Q: The target is a beta-hydroxyacyl-ACP dehydratase from a Prevotellaceae bacterium: MQLLNSLFRVVDRRQEGEQTVFDVELCAEHLIYRAHFPGHPITPGVCVMQMVCELAAEIVGHPVHMTGAKNVKFLAPIIPTATPRVTVRMIVEPTRIVAAVEGGEQVMAKLSLCHEA

The starting nanobody, numbered sequentially along its chain, is: QVQLQESGGGLVAAGGSLRLSCAASGNLSSIYAAGWYRQAPGKERELVASITRSGSTKYADSVKGRFTISRDNAKNTVYLAMASLKPEDTAVYYCAASDDEIAEYFPDLAHFWDYWGQGTQVTVSS

Predicted complex (target, then binder):
Amino acid sequence: MQLLNSLFRVVDRRQEGEQTVFDVELCAEHLIYRAHFPGHPITPGVCVMQMVCELAAEIVGHPVHMTGAKNVKFLAPIIPTATPRVTVRMIVEPTRIVAAVEGGEQVMAKLSLCHEA
Amino acid sequence: QVQLQESGGGLVAAGGSLRLSCAASGNLSSIYAAGWYRQAPGKERELVASITRSGSTKYADSVKGRFTISRDNAKNTVYLAMASLKPEDTAVYYCAASDDEIAEYFPDLAHFWDYWGQGTQVTVSS
Repeated sequence: MQLLNSLFRVVDRRQEGEQTVFDVELCAEHLIYRAHFPGHPITPGVCVMQMVCELAAEIVGHPVHMTGAKNVKFLAPIIPTATPRVTVRMIVEPTRIVAAVEGGEQVMAKLSLCHEA
Repeated sequence: QVQLQESGGGLVAAGGSLRLSCAASGNLSSIYAAGWYRQAPGKERELVASITRSGSTKYADSVKGRFTISRDNAKNTVYLAMASLKPEDTAVYYCAASDDEIAEYFPDLAHFWDYWGQGTQVTVSS
């Protein structure tokens, strides 16, 4: 299941030192949000992790397959109607993806994922 | 939960030295990264130095060669040795720590640090 250009789209991409920074827009009308949850759309944690992997693939130029999670923290709910844009900061290493999802100055999620490319 | 307490601040003449300490309490084995920030009056809080769990360090350009961050994991304490102090170093110095490795990758971003001390004043007289 691909989420890029379905659940979210990339609005901007920039490089800040070793970090790649994406501004993404969430599709509040996406069917996932009707299921999770009716009347109260919240981005599922598995979708946040998949978004990070899909954005990592944009950086490395090939699919990225998550093999585990070292540390995943969901610090605030990502509600597409309240926070339609989020910033995803990423560093992609050979076996690790380190990412943070921000809504304005609020950290919504912090992720350290294992992968094989 | 980690609680941080700074000590060692005070008044010192230009060219002098101070050593700041940051004692961590609570579940201390979970501290991954530590750092020192400072905030001068009318300025934004800025990273001074950071140290990873493995001992790798970063320094602001303005303090490089003069300040040394270190940590003693057995004592759960982080230090900032400050030498060749200048009036421009006058600020409130804050200890920060994180219980995950993510702050190690983004030490310049204050909102990624999980725990903060109350701050200690350092005043460098000309």

A: Nothing here has been measured; all structures and effects on binding are a model's predictions.

Q: What does D99K do in the binder's CDR3 loop?

A: It ranks worse than the starting design, which remains the reference. The change turns a negative side chain positive, but neither version is placed reliably on the target, so contacts cannot explain the drop.

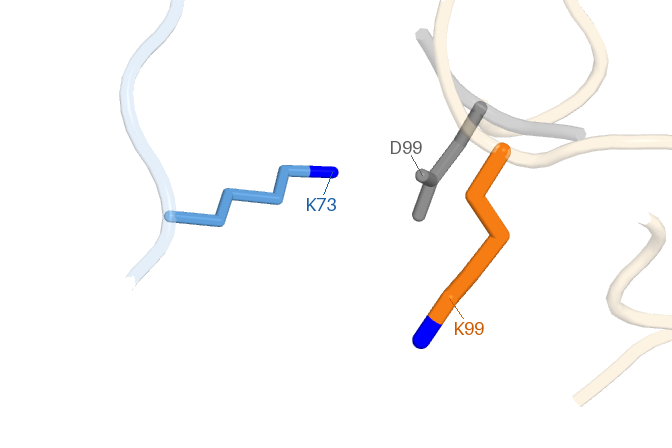
D99K near the target's Lys73, with the old side chain in gray, the new one in orange and target residues in blue. Throughout, dashed lines are the polar contacts of just the one model drawn; only those that persist from model to model count as bonds in the text.

Q: What about E101D, L109I and F112M together, also in CDR3?

A: This mutant ranks far better and becomes the reference. The binder now has a credible position against the target's strands. Its Asp101 forms a salt bridge with the target's Arg96, hydrogen-bonds to Asn71 and Ser112, and lies against Lys70. The binder's Ile109 rests on the target's Arg89, while Met112 touches Ala100 and Lys110 and makes a backbone hydrogen bond to the latter. Because the changes arrive together, none can take the credit alone.

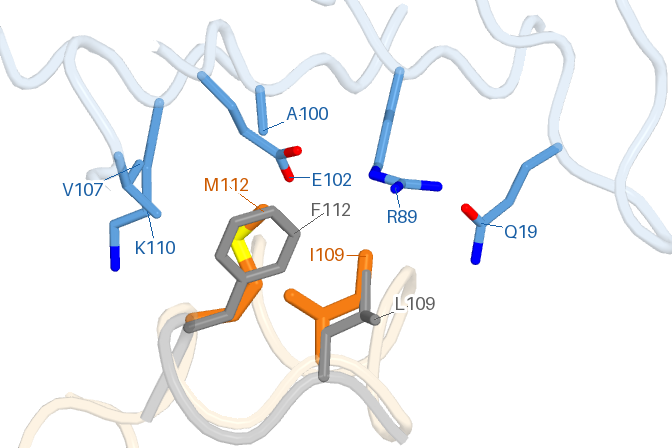
F112M and L109I with the target's Arg89, Ala100, Val107 and Lys110.

Q: How does I102V compare with that?

A: It ranks higher and is carried forward. The binder's Ile102 lies against the target's Val98, Lys110, Leu111 and Ser112; valine, a carbon smaller, keeps only Val98 and Lys110. Meanwhile, the binder's Phe106 gains contact with the target's Met90. The smaller side chain may let the loop settle more comfortably, though the contacts alone do not establish that.

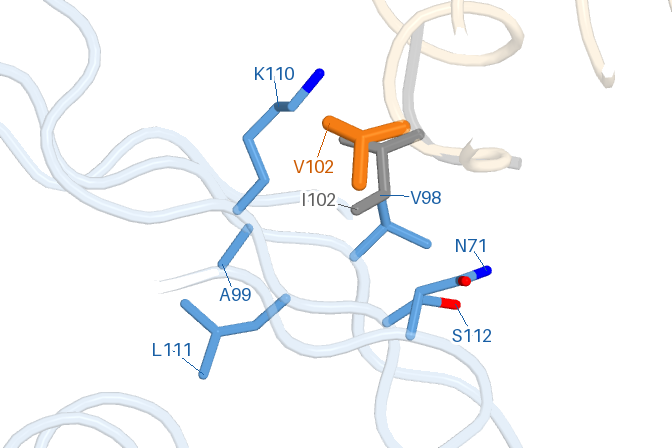
I102V among the target's Val98, Lys110, Leu111 and Ser112.

Q: And D99N?

A: The ranking is about the same, so the reference stays. The salt bridge from the binder's Asp99 to the target's Lys73 becomes a hydrogen bond from neutral asparagine, suggesting that this charge is dispensable.

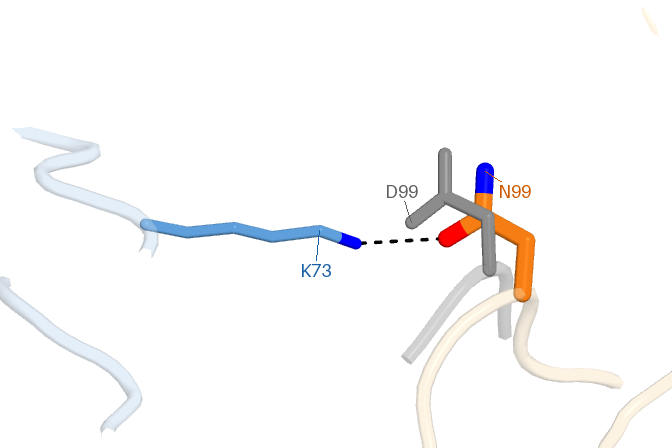
D99N beside the target's Lys73.

Q: What happens with V102L, Y105I and F106T?

A: The modelled interaction gets much weaker, and the binder no longer has a dependable placement. In the reference, its Tyr105 covers the target's Ile91, Glu93 and Val98 and hydrogen-bonds to Glu93. Its Phe106 spreads over the target's Gln19, Arg89, Met90, Ile91, Val98 and Ala99. Removing these rings probably strips away much of the packing, but leucine at 102 could also contribute.

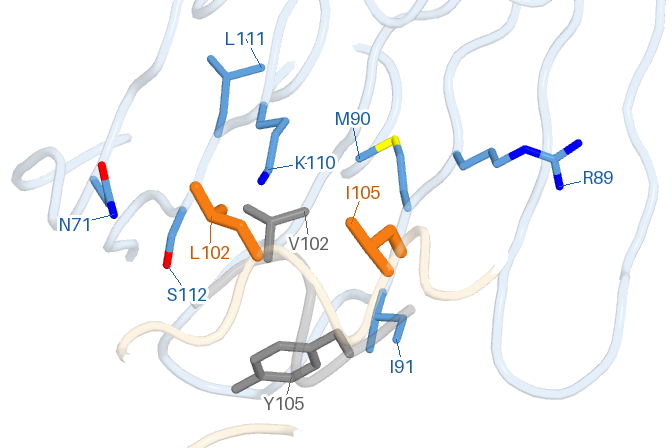
Y105I and V102L with the target's Ile91, Lys110, Leu111 and Ser112.

Q: How does D100Y fare?

A: It ranks far lower. The binder's Asp100 sits against the target's Lys73 and forms salt bridges with it and Lys110. With tyrosine, the model cannot settle on a complex. A bulky, neutral ring seems a poor substitute for a small acid between positive side chains.

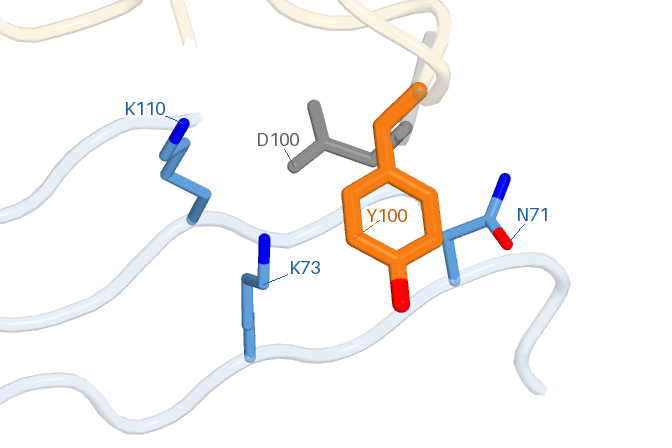
D100Y near the target's Asn71, Lys73 and Lys110.

Q: What does Y105L do?

A: It is expected to hurt. Leucine still touches the target's Val98, but gives up tyrosine's contact with Ile91 and Glu93, including the hydrogen bond. The binder's Asp101 also stops resting on the target's Lys70. Hydrophobic character alone appears insufficient here: tyrosine offers a broad ring and a polar tip.

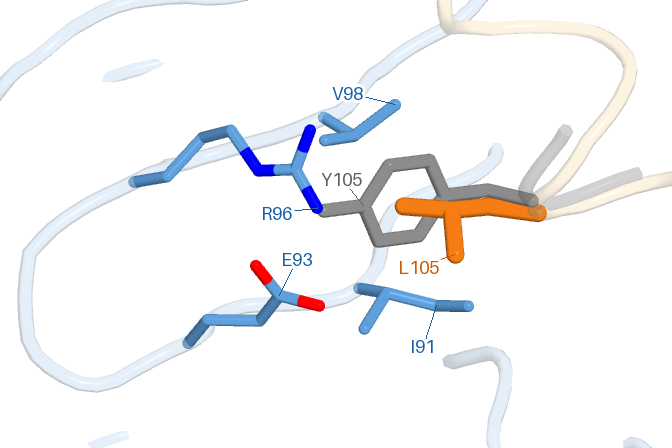
Y105L with the target's Ile91, Glu93, Arg96 and Val98.

Q: What about combining D101N, Y105G and D114S?

A: That mutant ranks far worse, and its position on the target becomes uncertain. It removes the binder's Tyr105 side chain, the charge that pairs Asp101 with the target's Lys70 and Arg96, and the charge that pairs Asp114 with the target's Lys73 and Lys110. Each loss could matter, and their shares cannot be separated.

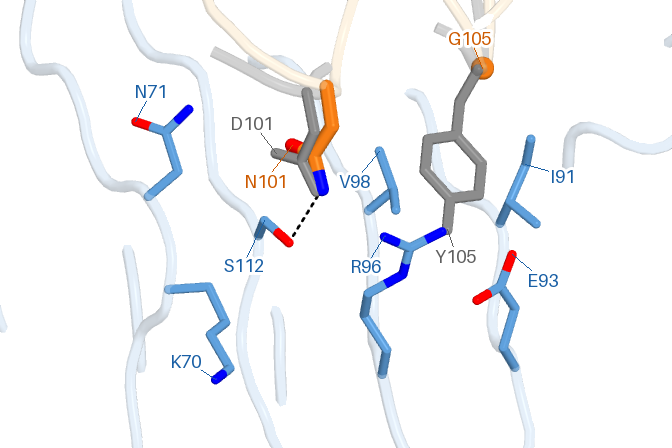
D101N and Y105G with the target's Lys70, Ile91, Glu93 and Arg96.

Q: And H111S?

A: The modelled interaction is essentially unchanged, and histidine stays. The binder's His111 touches the target's Glu102, Glu105 and Val107, hydrogen-bonding to Glu102 and to the backbone of Glu105, a loop residue. Serine merely grazes Glu105 and Val107, while the binder's Met112 picks up contact with Val107. Either that compensates or the histidine contributes little.

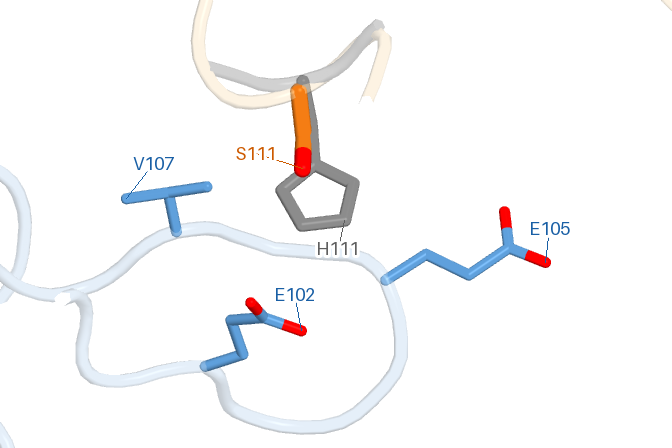
H111S beside the target's Glu102, Glu105 and Val107.

Q: What is the effect of D101S?

A: It ranks lower. The binder's Asp101 has salt bridges to the target's Lys70 and Arg96 and hydrogen bonds to Asn71 and Ser112. Serine only brushes Arg96 and Ser112, apparently lacking the reach and charge for this basic, polar patch.

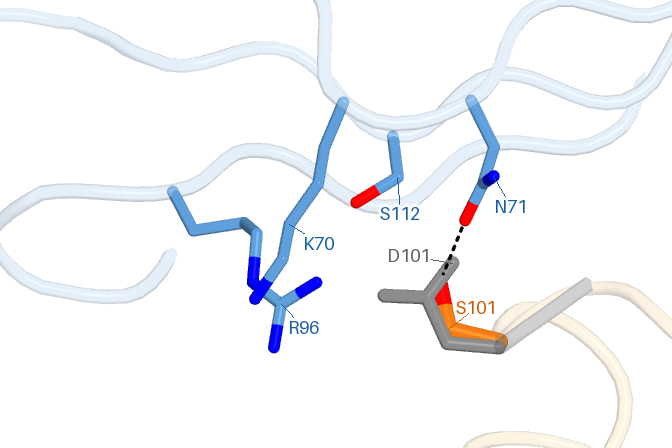
D101S among the target's Lys70, Asn71, Arg96 and Ser112.

Q: How about D99Q?

A: It is expected neither to help nor to hurt, so aspartate is retained. Glutamine hardly meets the target's Lys73, and the salt bridge disappears. The binder's Asp100 and Asp114 also pair with that lysine in the reference, which may make Asp99 redundant.

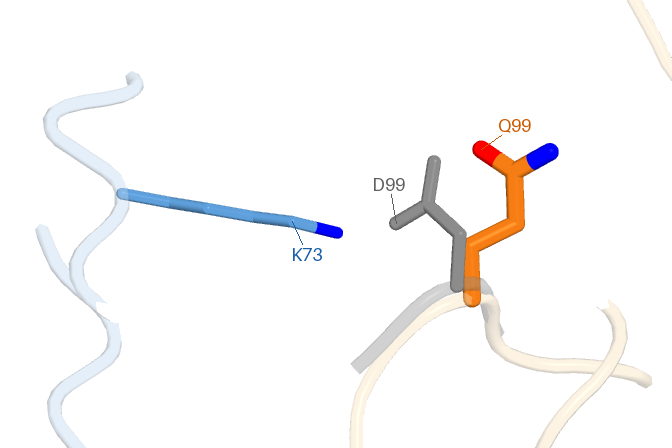
D99Q next to the target's Lys73.

Q: What does A103T do?

A: The modelled interaction gets stronger, making this mutant the reference. The binder's Ala103 has no consistent contact, whereas threonine hydrogen-bonds to the target's Lys110, and neighbouring Val102 regains the target's Leu111. The binder's Phe106 loses the target's Met90, and His111 loses its bond to the Glu105 backbone. Placing a hydroxyl within reach of Lys110 plausibly outweighs those losses.

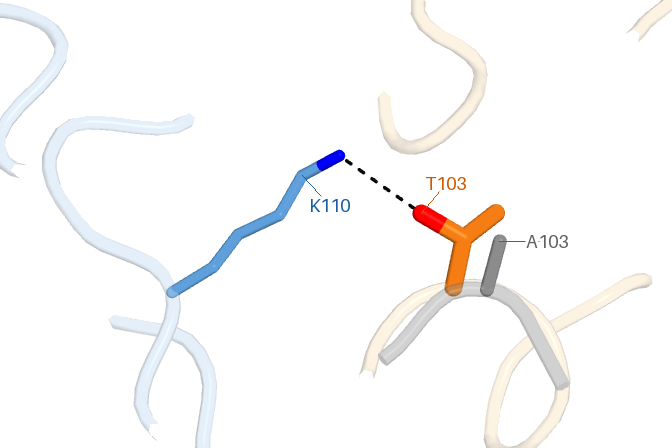
A103T beside the target's Lys110.

Q: And V102P?

A: It ranks much worse. Proline keeps valine's contacts with the target's Val98, Lys110 and Leu111, losing Ser112, but the preceding residues rearrange. The binder's Asp100 loses its salt bridge to the target's Lys73 and its packing against Lys73 and Lys110, gaining a backbone hydrogen bond to Asn71. The binder's Asp101 now pairs with Lys73. Proline restricts the backbone, which probably forces the acids into a poorer arrangement.

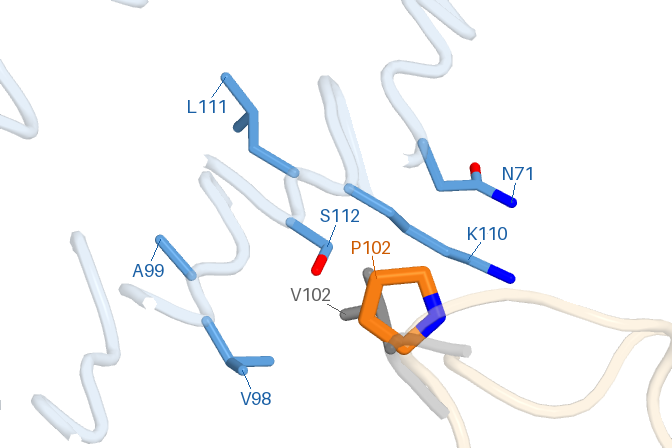
V102P with the target's Asn71, Val98, Lys110, Leu111 and Ser112.

Q: What happens with D114E?

A: The mutant ranks about level with the reference and is not adopted. Glutamate preserves the salt bridges to the target's Lys73 and Lys110, and the binder's Phe106 adds contact with the target's Met90 and Ala99. Long, flexible lysines can presumably accommodate either acid.

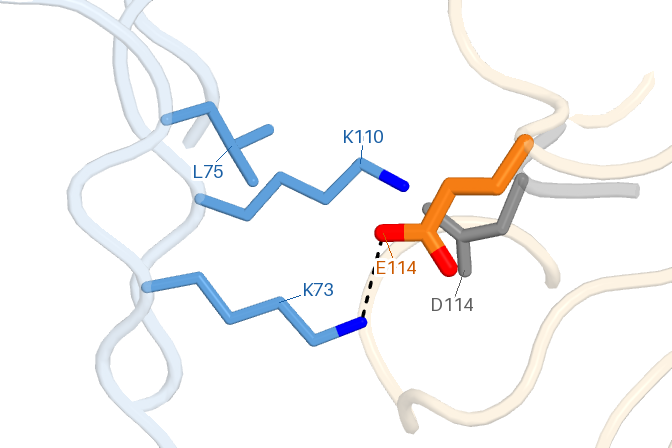
D114E with the target's Lys73, Leu75 and Lys110.

Q: How does D108G compare?

A: The ranking hardly moves, and the reference stands. The binder's Asp108 only skims the target's Gln19, and glycine makes no lasting contact, so there seems little to lose.

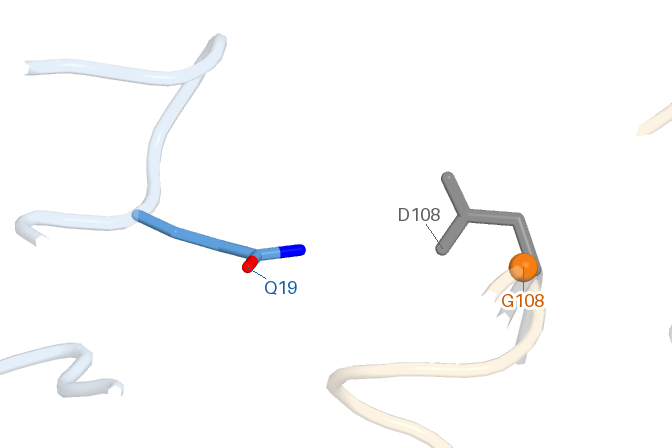
D108G near the target's Gln19.

Q: What about D99E, D101N and D114K together?

A: They are expected to hurt. The binder's Glu99 and Lys114 make no stable contact, and Asn101 hydrogen-bonds to the target's Asn71 in place of the salt bridges to Lys70 and Arg96. Even the binder's unchanged Asp100 lets go of Lys73. Phe106 gains the target's Met90, Ala99 and Ala100, but that apparently cannot offset the lost charge pairing. No individual change can be singled out.

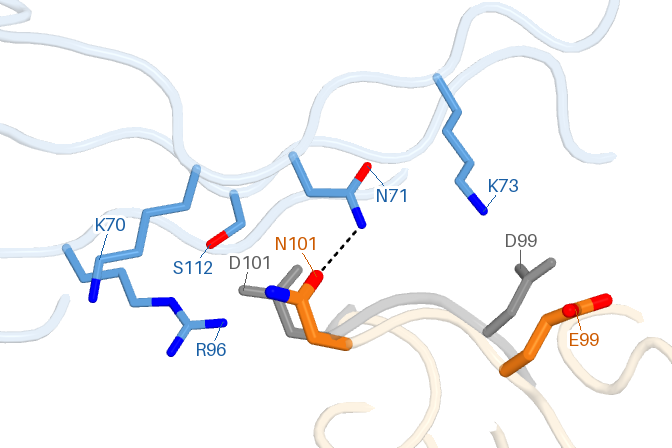
D101N and D99E with the target's Lys70, Asn71, Lys73 and Arg96.

Q: And D99E with D101L and V102P?

A: This combination ranks far lower. The binder's Glu99 scarcely reaches the target's Lys73, Leu101 rests on Arg96 without aspartate's polar bonds, and Pro102 retains only Val98 and Lys110. The binder's Thr103 loses its hydrogen bond to Lys110, and Asp114 its salt bridge to Lys73, although Phe106 again packs more widely. Proline alone already causes a large drop, so the other changes' costs are unclear.

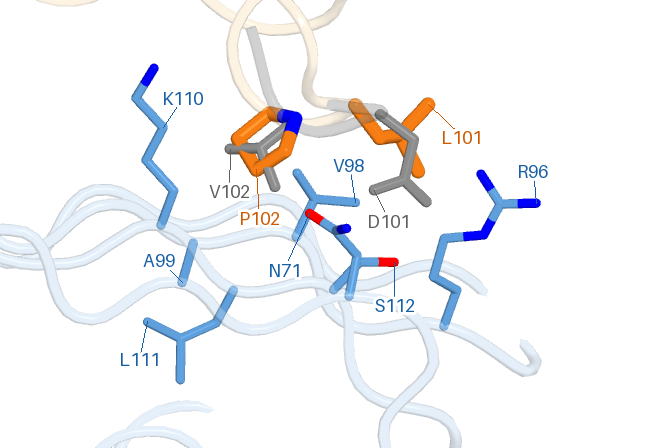
V102P and D101L with the target's Arg96, Val98 and Lys110.

Q: What does I109D do?

A: The modelled interaction weakens. The binder's Ile109 lies against the target's Arg89, but aspartate does not form a salt bridge there. It ends up near the target's negative Glu102, and the binder's His111 loses its packing and hydrogen bond with that glutamate. Repulsion and lost packing are the likely causes.

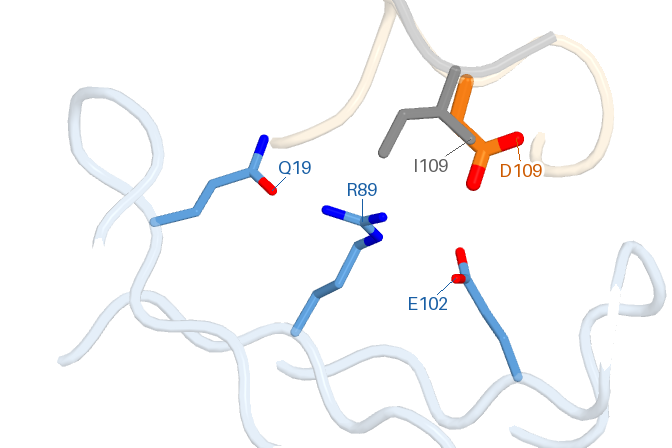
I109D with the target's Gln19, Arg89 and Glu102.

Q: Which design ranks highest overall?

A: The reference established by A103T, which also carries E101D, I102V, L109I and F112M. It ranks far better than the start and has a confidently predicted interface. Its sequence is: QVQLQESGGGLVAAGGSLRLSCAASGNLSSIYAAGWYRQAPGKERELVASITRSGSTKYADSVKGRFTISRDNAKNTVYLAMASLKPEDTAVYYCAASDDDVTEYFPDIAHMWDYWGQGTQVTVSS

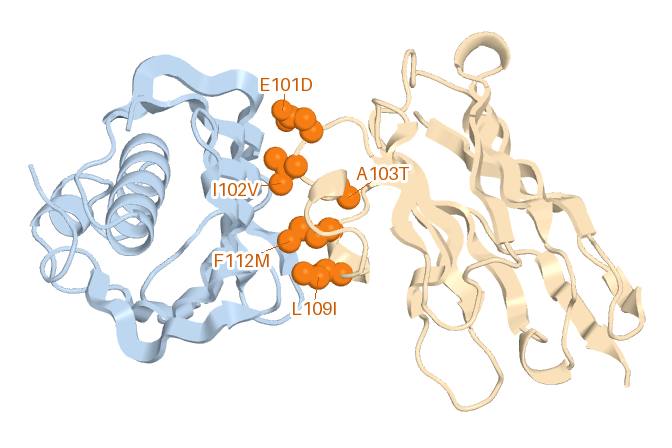
The final complex, with the target in pale blue, the binder in pale orange and side chains that differ from the start as orange spheres.

Q: What does this target want from a binder?

A: The predictions favor a CDR3 that combines acids with close packing across the target's strands. The binder's Asp100 and an acid at 114 face the target's Lys73 and Lys110, while Asp101 meets Lys70 and Arg96. Threonine at 103 adds a hydrogen bond to Lys110.

For packing, they favor compact valine at 102 against the target's Val98, and tyrosine at 105 spanning Ile91 and Glu93. The binder's Phe106 covers the adjoining surface, Ile109 rests on the target's Arg89, and Met112 on Ala100, Glu102 and Val107, although the separate contributions of Phe106 and Met112 are untested.

The binder's positions 99, 108 and 111 tolerate some neutral replacements. The predictions disfavor tyrosine at 100, serine at 101, proline at 102, leucine at 105, aspartate at 109, and removing several of the loop's acids or aromatic rings at once.